Scientist: The target is a DUF4258 domain-containing protein from Gemmataceae: MAQFLWIDWNQAKLAMHHLSTDEVEFAWEHRRDVAEWDEPEPGVESYGRVPNGRWVKIIWRHNGLGDEDLVFVITAYHVPVPPGRINH

The starting nanobody, numbered sequentially, is: QVQLQESGGGLVQAGGSLRVSCAASGRTSNILVMAWFRQAPGKEREFLAAMTNRGRALYGDSVRGRFTISRDYAKNSVDLQLDGLRPEDTAVYYCAARVVDTSSPWGTLYDYWGQGTQVTVSS

In silico complex, binder last:
């Protein structure tokens, strides 16, 4: 099970976008990953639905401690639809 | 910046116990997680346990049930209780902290390491 690393900084970014940590964790657990990069800092771009059905874009990274996923969310916000087709 | 100081290592007989401690100083408010690793000569560094800044504990598979990570608020430290020690647990035990640099818009992650504390388990 993933464990999320929240500090004041990333929680404030969610609050600016009217998202709770619970909503972002839910969307992350049901996510589809669409991009991954190493620069300027490592990141993953993912899309998932929050419990009310709205799409959320999540920018996050792995933290690489042990076998468990430690997840650092950089930011997240509502989007009207994800890019391209992510339903397979 | 963050500085880490390990303590509590030493020589112990098989079946014995030790408690190693890691005190963090400096700019500690942006620490995401503190962790314990160990490294025996000629082996890769091995993850043992981590404590997140929210009080969640994580354990490596090889030590689950034998080692316990905890926070000591009186000592401002993150401790690892080593129980049921065996000679194969002989290693240098390292504390590490993962810290966020919030001056970057991405929240750059840095890892800081202590110098290590030797644990030696005799048969």
């Amino acid at each position: 099970m993933a464990q999320f690393l929240w500090i004041d900084w990333n929680q404030a970014k969610l609050a600016m976008h009217h998202l709770s940590t619970d909503e972002v964790e839910f969307a992350w657990e049901h996510r589809r990953d669409v991009a991954e990069w190493d620069e300027p800092e490592p990141g993953v771009e993912s899309y998932g639905r929050v419990p009310n059905g709205r799409w959320v874009k999540i920018i996050w990274r792995h933290n690489g401690l042990g076998d468990e996923d430690l997840v650092f969310v950089i930011t997240a916000y509502h989007v009207p639809v994800p890019p391209g087709r992510i339903n397979h | 910046q963050v500085q880490l100081q390990e303590s509590g290592g030493g020589l112990v007989q098989a079946g014995g116990s030790l408690r190693v401690s890691c005190a963090a100083s400096g700019r500690t408010s942006n620490i995401l997680v503190m962790a314990w690793f160990r490294q025996a000569p000629g082996k890769e560094r091995e993850f043992l346990a981590a404590m997140t800044n929210r009080g969640r504990a994580l354990y490596g598979d090889s030590v689950r049930g034998r080692f316990t990570i905890s926070r000591d608020y009186a000592k401002n430290s993150v401790d690892l209780q080593l129980d049921g020690l065996r000679p194969e647990d002989t290693a240098v035990y390292y504390c590490a902290a993962r810290v966020v640099d919030t001056s970057s818009p991405w929240g750059t992650l840095y890892d800081y390491w202590g110098q290590g504390t030797q644990v030696t388990v005799s048969s």

Colleague: Structures and binding effects here are model predictions, so experiments might show something different.

Scientist: What do L32F, V100Y and W106L do to the nanobody? L32 rests on the target's L5, I7 and F72, and V100 on its F72. W106 contacts its W37, P40, E41, I59 and I74, with a backbone hydrogen bond to R61.

Colleague: The modelled interface deteriorates, and no reliable pose emerges. The new rings may crowd the target's F72, but none of the three substitutions can be singled out.

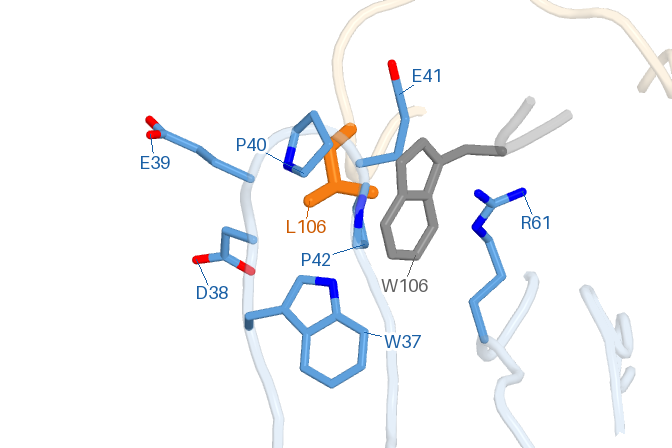
W106L is overlaid on the earlier pose near target W37, P40, E41 and R61, with the old side chain gray, the new one orange and target residues blue. Only one of the repeated predictions is pictured each time, with dashes for its possible hydrogen bonds; a bond that most other predictions lack is treated as absent in the text.

Scientist: How about N53L, R98H and L109Q? N53 grazes the target's W6 and I7, R98 hydrogen-bonds to its N63 backbone, and L109 lies against its R61.

Colleague: Computed binding goes down, with an uncertain pose. Histidine may be too short to replace arginine's hydrogen bond.

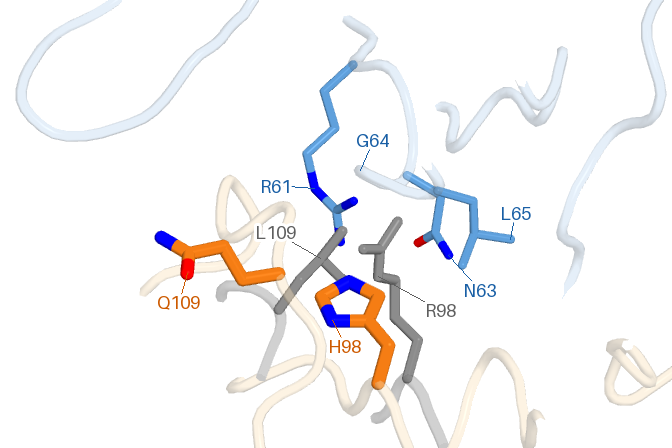
R98H and L109Q are shown with target R61, N63 and L65.

Scientist: Take A35T, L58V and T102V. A35 has no stable contact, L58 touches the target's Q3, E68 and L70, and T102 its W9.

Colleague: The modelled interface improves, making this the incumbent. V102 packs against the target's W9 and adds a backbone hydrogen bond to it. V58 retains only target L70, T35 brushes target D67, and R98 gains another hydrogen bond to target N63. Valine plausibly suits the tryptophan ring better than polar threonine, though the credit is shared.

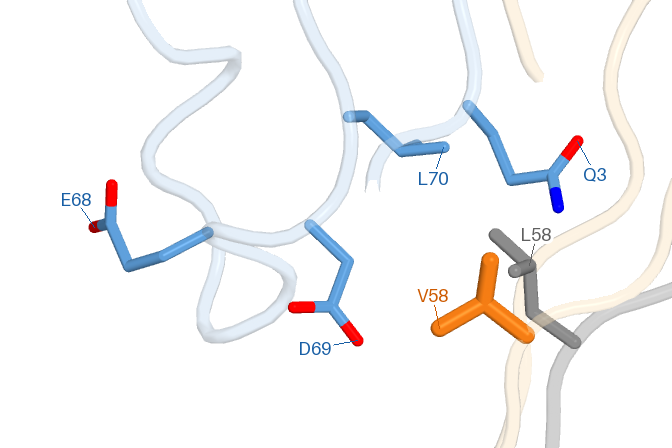
L58V is shown with target Q3, E68 and L70.

Scientist: From there, what about R98P, V102N and S104V? R98 engages the target's N63 and L65, V102 holds its W9, and S104 skims that same tryptophan.

Colleague: The calculation strongly disfavors this variant and cannot place it confidently. Proline has no hydrogen-bond donor, and asparagine puts a polar group against the ring, so two anchors may fail together.

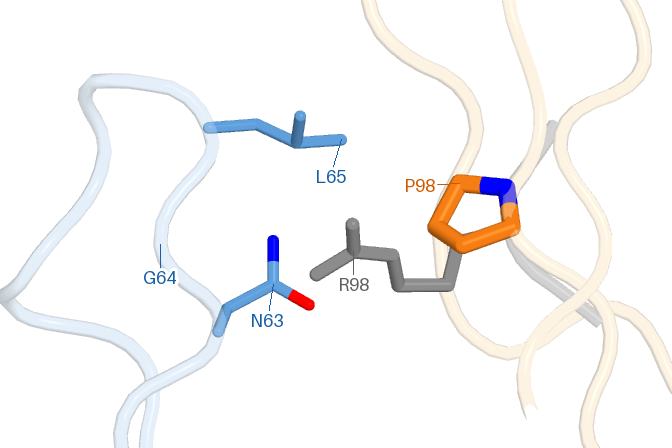
R98P is overlaid on the earlier pose beside target N63, G64 and L65.

Scientist: And L32I, N53Q, W106L and Y110K? L32 covers the target's L5, I7 and F72, and N53 bonds to its W6 backbone. W106 meets its W37, P40, E41 and R61, while Y110 has no lasting contact.

Colleague: Computed binding goes up sharply, and this becomes the incumbent. I32 keeps all three partners, Q53 leans on the target's I7, L106 retains only its E41, and K110 stays free. V33 gains target L5 and V100 gains target W9, so the hydrophobic side chains may seat better, although several hydrogen bonds disappear. W106L also appeared in the first variant, so it evidently doesn't decide the outcome alone.

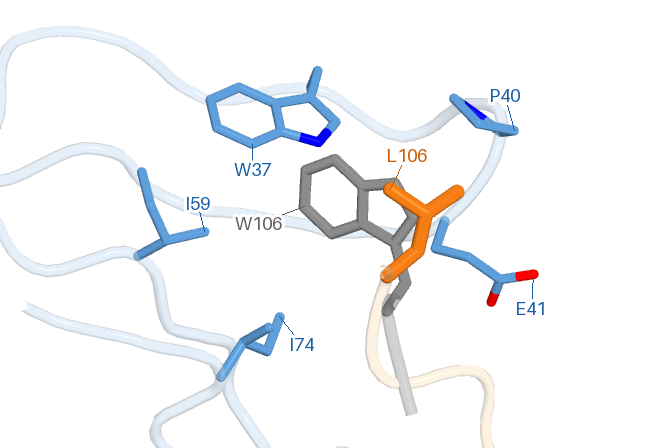
W106L is shown with target W37, P40, E41, I59 and I74.

Scientist: What of S29D, Y59F and S103R? None of the old residues touches the target consistently.

Colleague: They are expected to enhance affinity, and all three carry forward into the new incumbent. The replacements make no stable contacts either, and V100 loses the target's I7, so the contacts don't explain the gain.

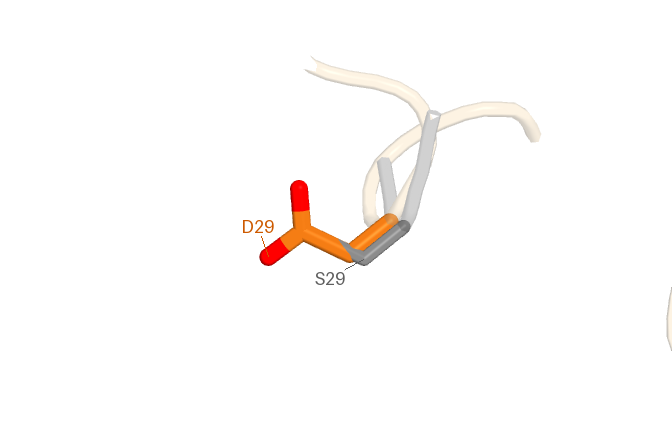
S29D is shown, with no target residue near enough to draw.

Scientist: Consider I32M, V100W and T108R. I32 sits on the target's L5, I7 and F72, V100 on its W9 and F72, and T108 on its E41.

Colleague: The modelled interface deteriorates badly. W100 reaches the target's I74 too, but M32 loses its L5, and R108 touches its E41 without forming a salt bridge. R54 also loses a hydrogen bond to target T21, and L109 leaves target F72. The bulky tryptophan may displace its neighbors.

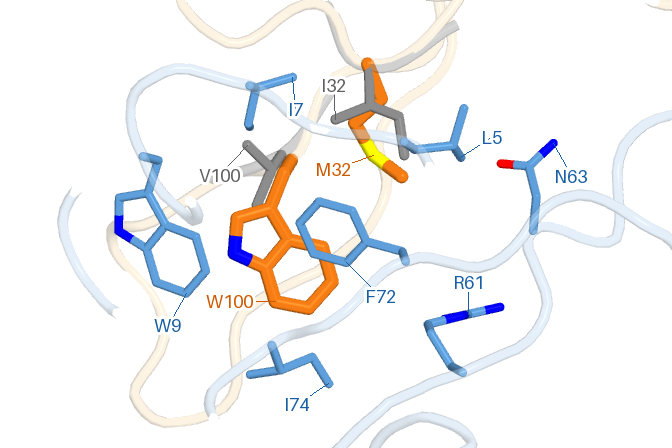
I32M and V100W are shown with target L5, I7, W9, F72 and I74.

Scientist: Suppose V100W comes with V33K and V58T instead? V100 touches the target's W9 and F72, V33 its L5, and V58 its Q3 and L70.

Colleague: Computed binding drops steeply, leaving no dependable pose. Besides the extra bulk, charged and polar groups replace valines that faced target leucines, probably a poor exchange.

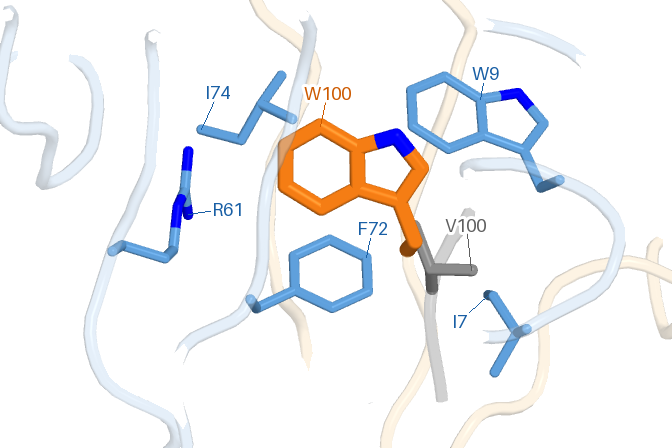
V100W is shown with target I7, W9, F72 and I74.

Scientist: What happens with I32L, A50I and R98W? I32 contacts the target's L5, I7 and F72, and A50 grazes its L70. R98 bonds to its N63 and lies along L65, close to the like-charged R61.

Colleague: They are expected to reduce affinity greatly. L32 keeps its partners and I50 gains the target's L65 and L70, but W98 keeps only L65. Framework residues F37 and F47 also lose the target's L65–D67 loop. The lost hydrogen bonds and loop contacts seem to outweigh any relief from charge repulsion.

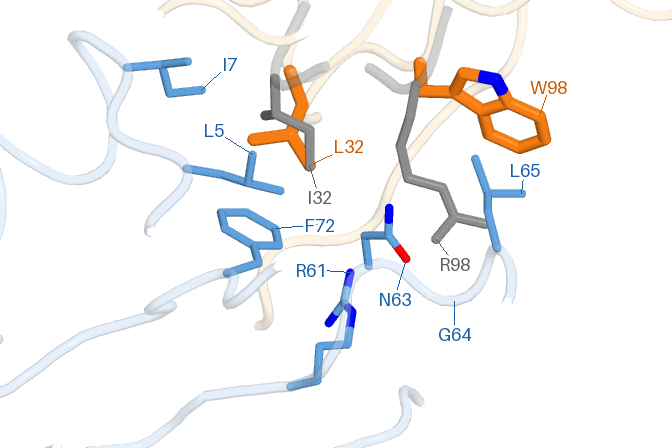
I32L and R98W are shown with target L5, I7, N63, L65 and F72.

Scientist: How do T35A, L106W, T108Y and K110F fare? T35 brushes the target's L65, and L106 now only skims its P40, E41 and I74. T108 rests on its E41, and K110 is free.

Colleague: The calculation heavily disfavors them. Yet A35 packs against the target's L65, W106 meets its P40 and bonds through the backbone to R61, and Y108 covers its P40 and E41. F110 finds no partner. These contacts don't account for the decline.

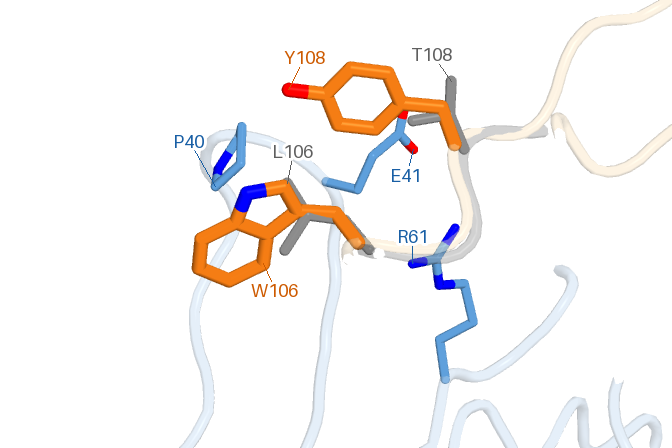
L106W and T108Y are shown with target P40, E41 and R61.

Scientist: And V100T, L106F and G107A? V100 sits against the target's W9 and F72. L106 lightly touches its P40, E41 and I74, and G107 its W9, F72 and I74.

Colleague: Computed binding falls a long way, and the pose is unresolved. Threonine brings a hydroxyl to two aromatic rings, while losing glycine may restrict the shape of CDR3.

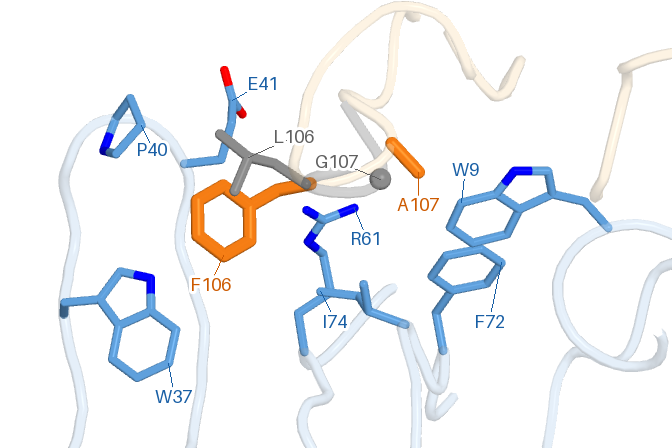
L106F and G107A are shown with target W9, P40, E41, F72 and I74.

Scientist: What about I32Y, P105L and D111L? I32 lies on the target's L5, I7 and F72, P105 grazes its K13 and I74, and D111 its L65.

Colleague: The modelled interface deteriorates severely, with no trustworthy pose. Tyrosine may be too large where isoleucine fits, and removing proline could loosen the loop.

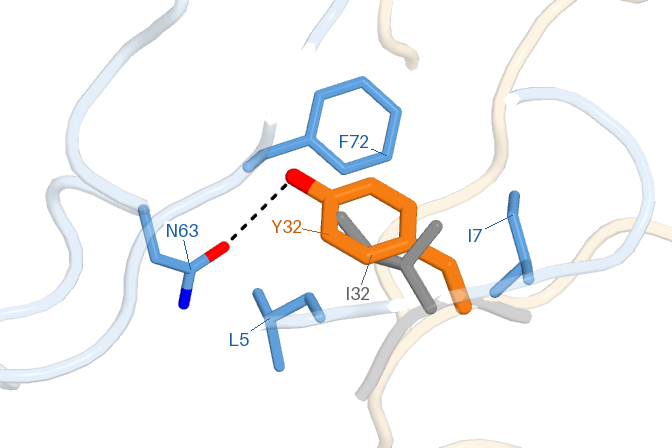
I32Y is shown with target L5, I7 and F72.

Scientist: Take T35K, T52K, R54I and P105I. T35 skims the target's L65, T52 rests on its L5, and P105 brushes its K13 and I74. R54 lies against its W6 and hydrogen-bonds to its Q11 and T21.

Colleague: A large reduction in affinity is expected, and the binding position is unclear. Isoleucine cannot make arginine's side-chain hydrogen bonds, and both lysines would bring charge near target leucines.

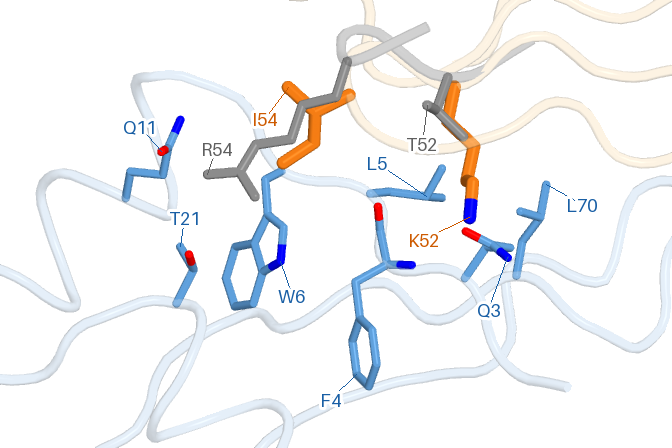
R54I and T52K are overlaid on the earlier pose with target L5, W6, Q11 and T21.

Scientist: How about V33I, R98F, V102A and G107K? V33 touches the target's L5, R98 its N63 and L65, and V102 its W9. G107 sits lightly by its W9, F72 and I74.

Colleague: This variant is strongly disfavored by the calculation and has no settled pose. Phenylalanine cannot donate arginine's hydrogen bonds, alanine offers the tryptophan less surface, and lysine may not fit in glycine's place.

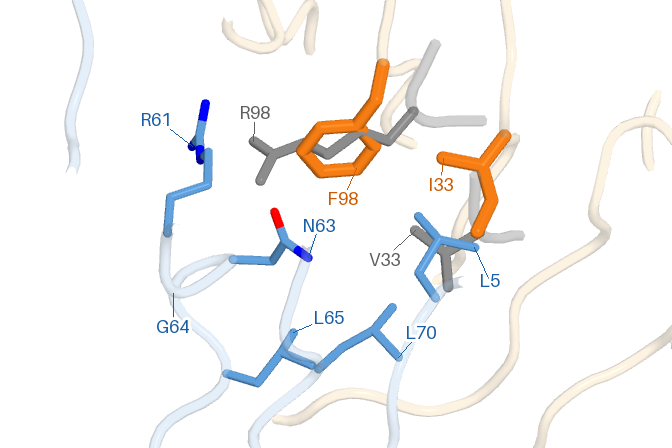
R98F and V33I are shown with target L5, N63 and L65.

Scientist: What do V33A, R56I, R98K and P105N give? V33 contacts the target's L5, R56 hydrogen-bonds to its Q3, R98 holds its N63 and L65, and P105 skims its K13 and I74.

Colleague: Computed binding goes down markedly. A33 switches to the target's L65, I56 touches its Q3 without the hydrogen bond, and N105 remains peripheral. K98 only grazes target N63 and L65, suggesting that positive charge alone cannot replace arginine's branched, hydrogen-bonding tip.

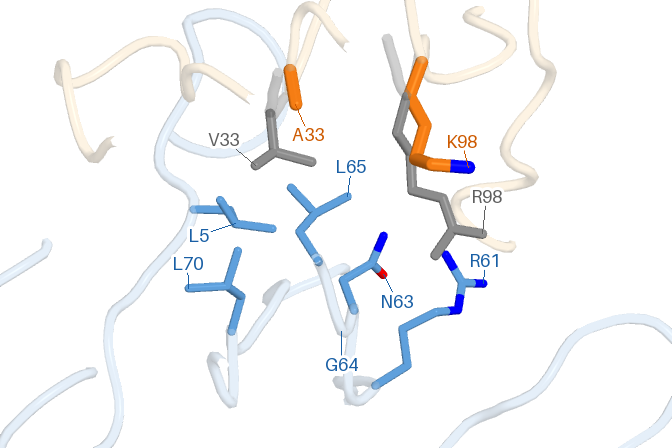
R98K and V33A are shown with target L5, N63 and L65.

Scientist: Consider I32V, Q53W and L109E. I32 meets the target's L5, I7 and F72, Q53 its I7, and L109 its R61 and F72.

Colleague: The modelled interface deteriorates substantially. V32 and W53 keep the same partners, while E109 forms a salt bridge with the target's R61 and a hydrogen bond to its N63. However, E109 gives up target F72, R98 loses its bond to the target's N63 backbone, and R54 its bond to target T21. The new charge pair may not repay those losses.

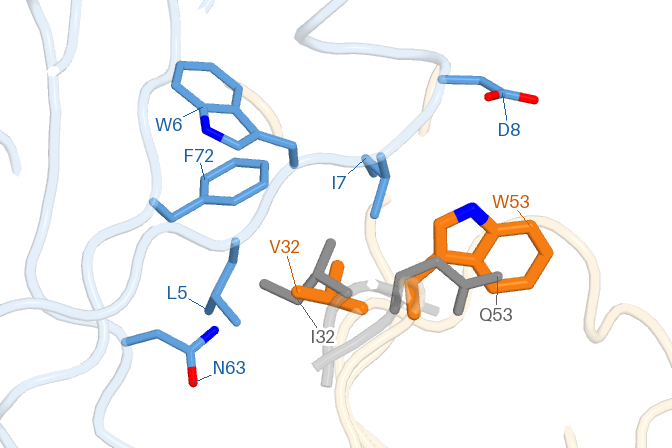
I32V and Q53W are shown with target L5, W6, I7 and F72.

Scientist: And I32L, Q53N and V102I? I32 rests on the target's L5, I7 and F72, Q53 on its I7, and V102 packs and bonds with its W9.

Colleague: Computed binding is essentially unchanged, so the incumbent stays. L32 and I102 preserve their contacts, while N53 only brushes the target's W6 and I7. These conservative substitutions appear tolerable together.

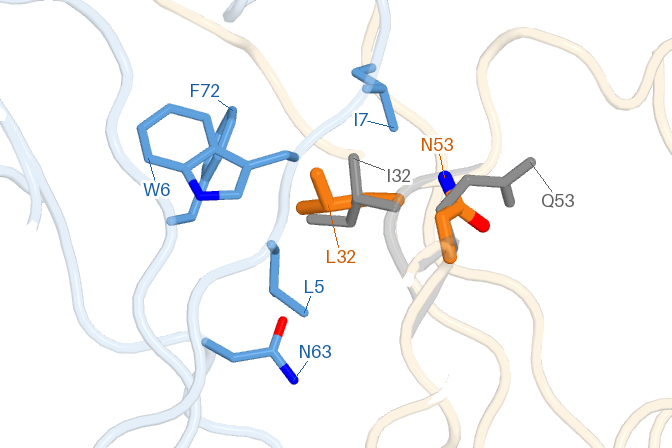
I32L and Q53N are shown with target L5, W6, I7 and F72.

Scientist: Which design comes out best overall?

Colleague: The one carrying S29D, L32I, A35T, N53Q, L58V, Y59F, T102V, S103R, W106L and Y110K. It has a confidently modelled interface and is predicted to bind far better than the start.

Its sequence is: QVQLQESGGGLVQAGGSLRVSCAASGRTDNIIVMTWFRQAPGKEREFLAAMTQRGRAVFGDSVRGRFTISRDYAKNSVDLQLDGLRPEDTAVYYCAARVVDVRSPLGTLKDYWGQGTQVTVSS

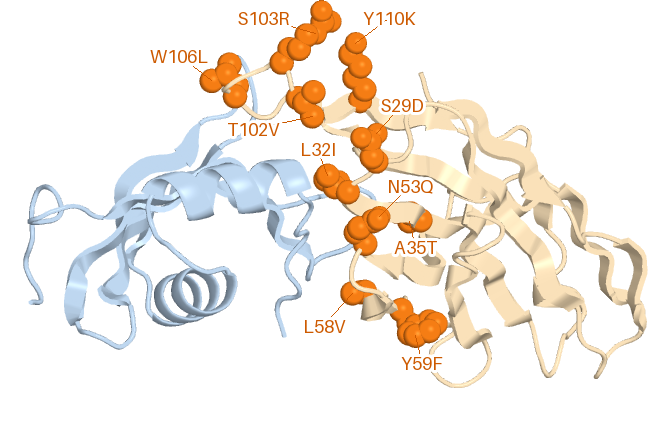
The final complex shows the target in pale blue and the nanobody in pale orange, with side chains that differ from the start as orange spheres.

Scientist: So what does this target want from a binder?

Colleague: The predictions favor modest aliphatic side chains against the target's L5, I7, W9 and F72. On the nanobody, that means isoleucine or leucine at 32, valine at 33 and 100, valine or isoleucine at 102, and leucine at 109. V58 covers the target's L70, while F37 and F47 support its L65–D67 loop.

Around that core, they favor arginines that hydrogen-bond: R98 to the target's N63, R54 to its Q11 and T21, and R56 to its Q3. Every variant replacing R98, V100 or P105 is disfavored.

Because substitutions always come in groups, these preferences are inferences. Still, the predictions argue against aromatic rings at 32 or 100, charges facing the target's leucines, and adding contacts at the expense of existing anchors.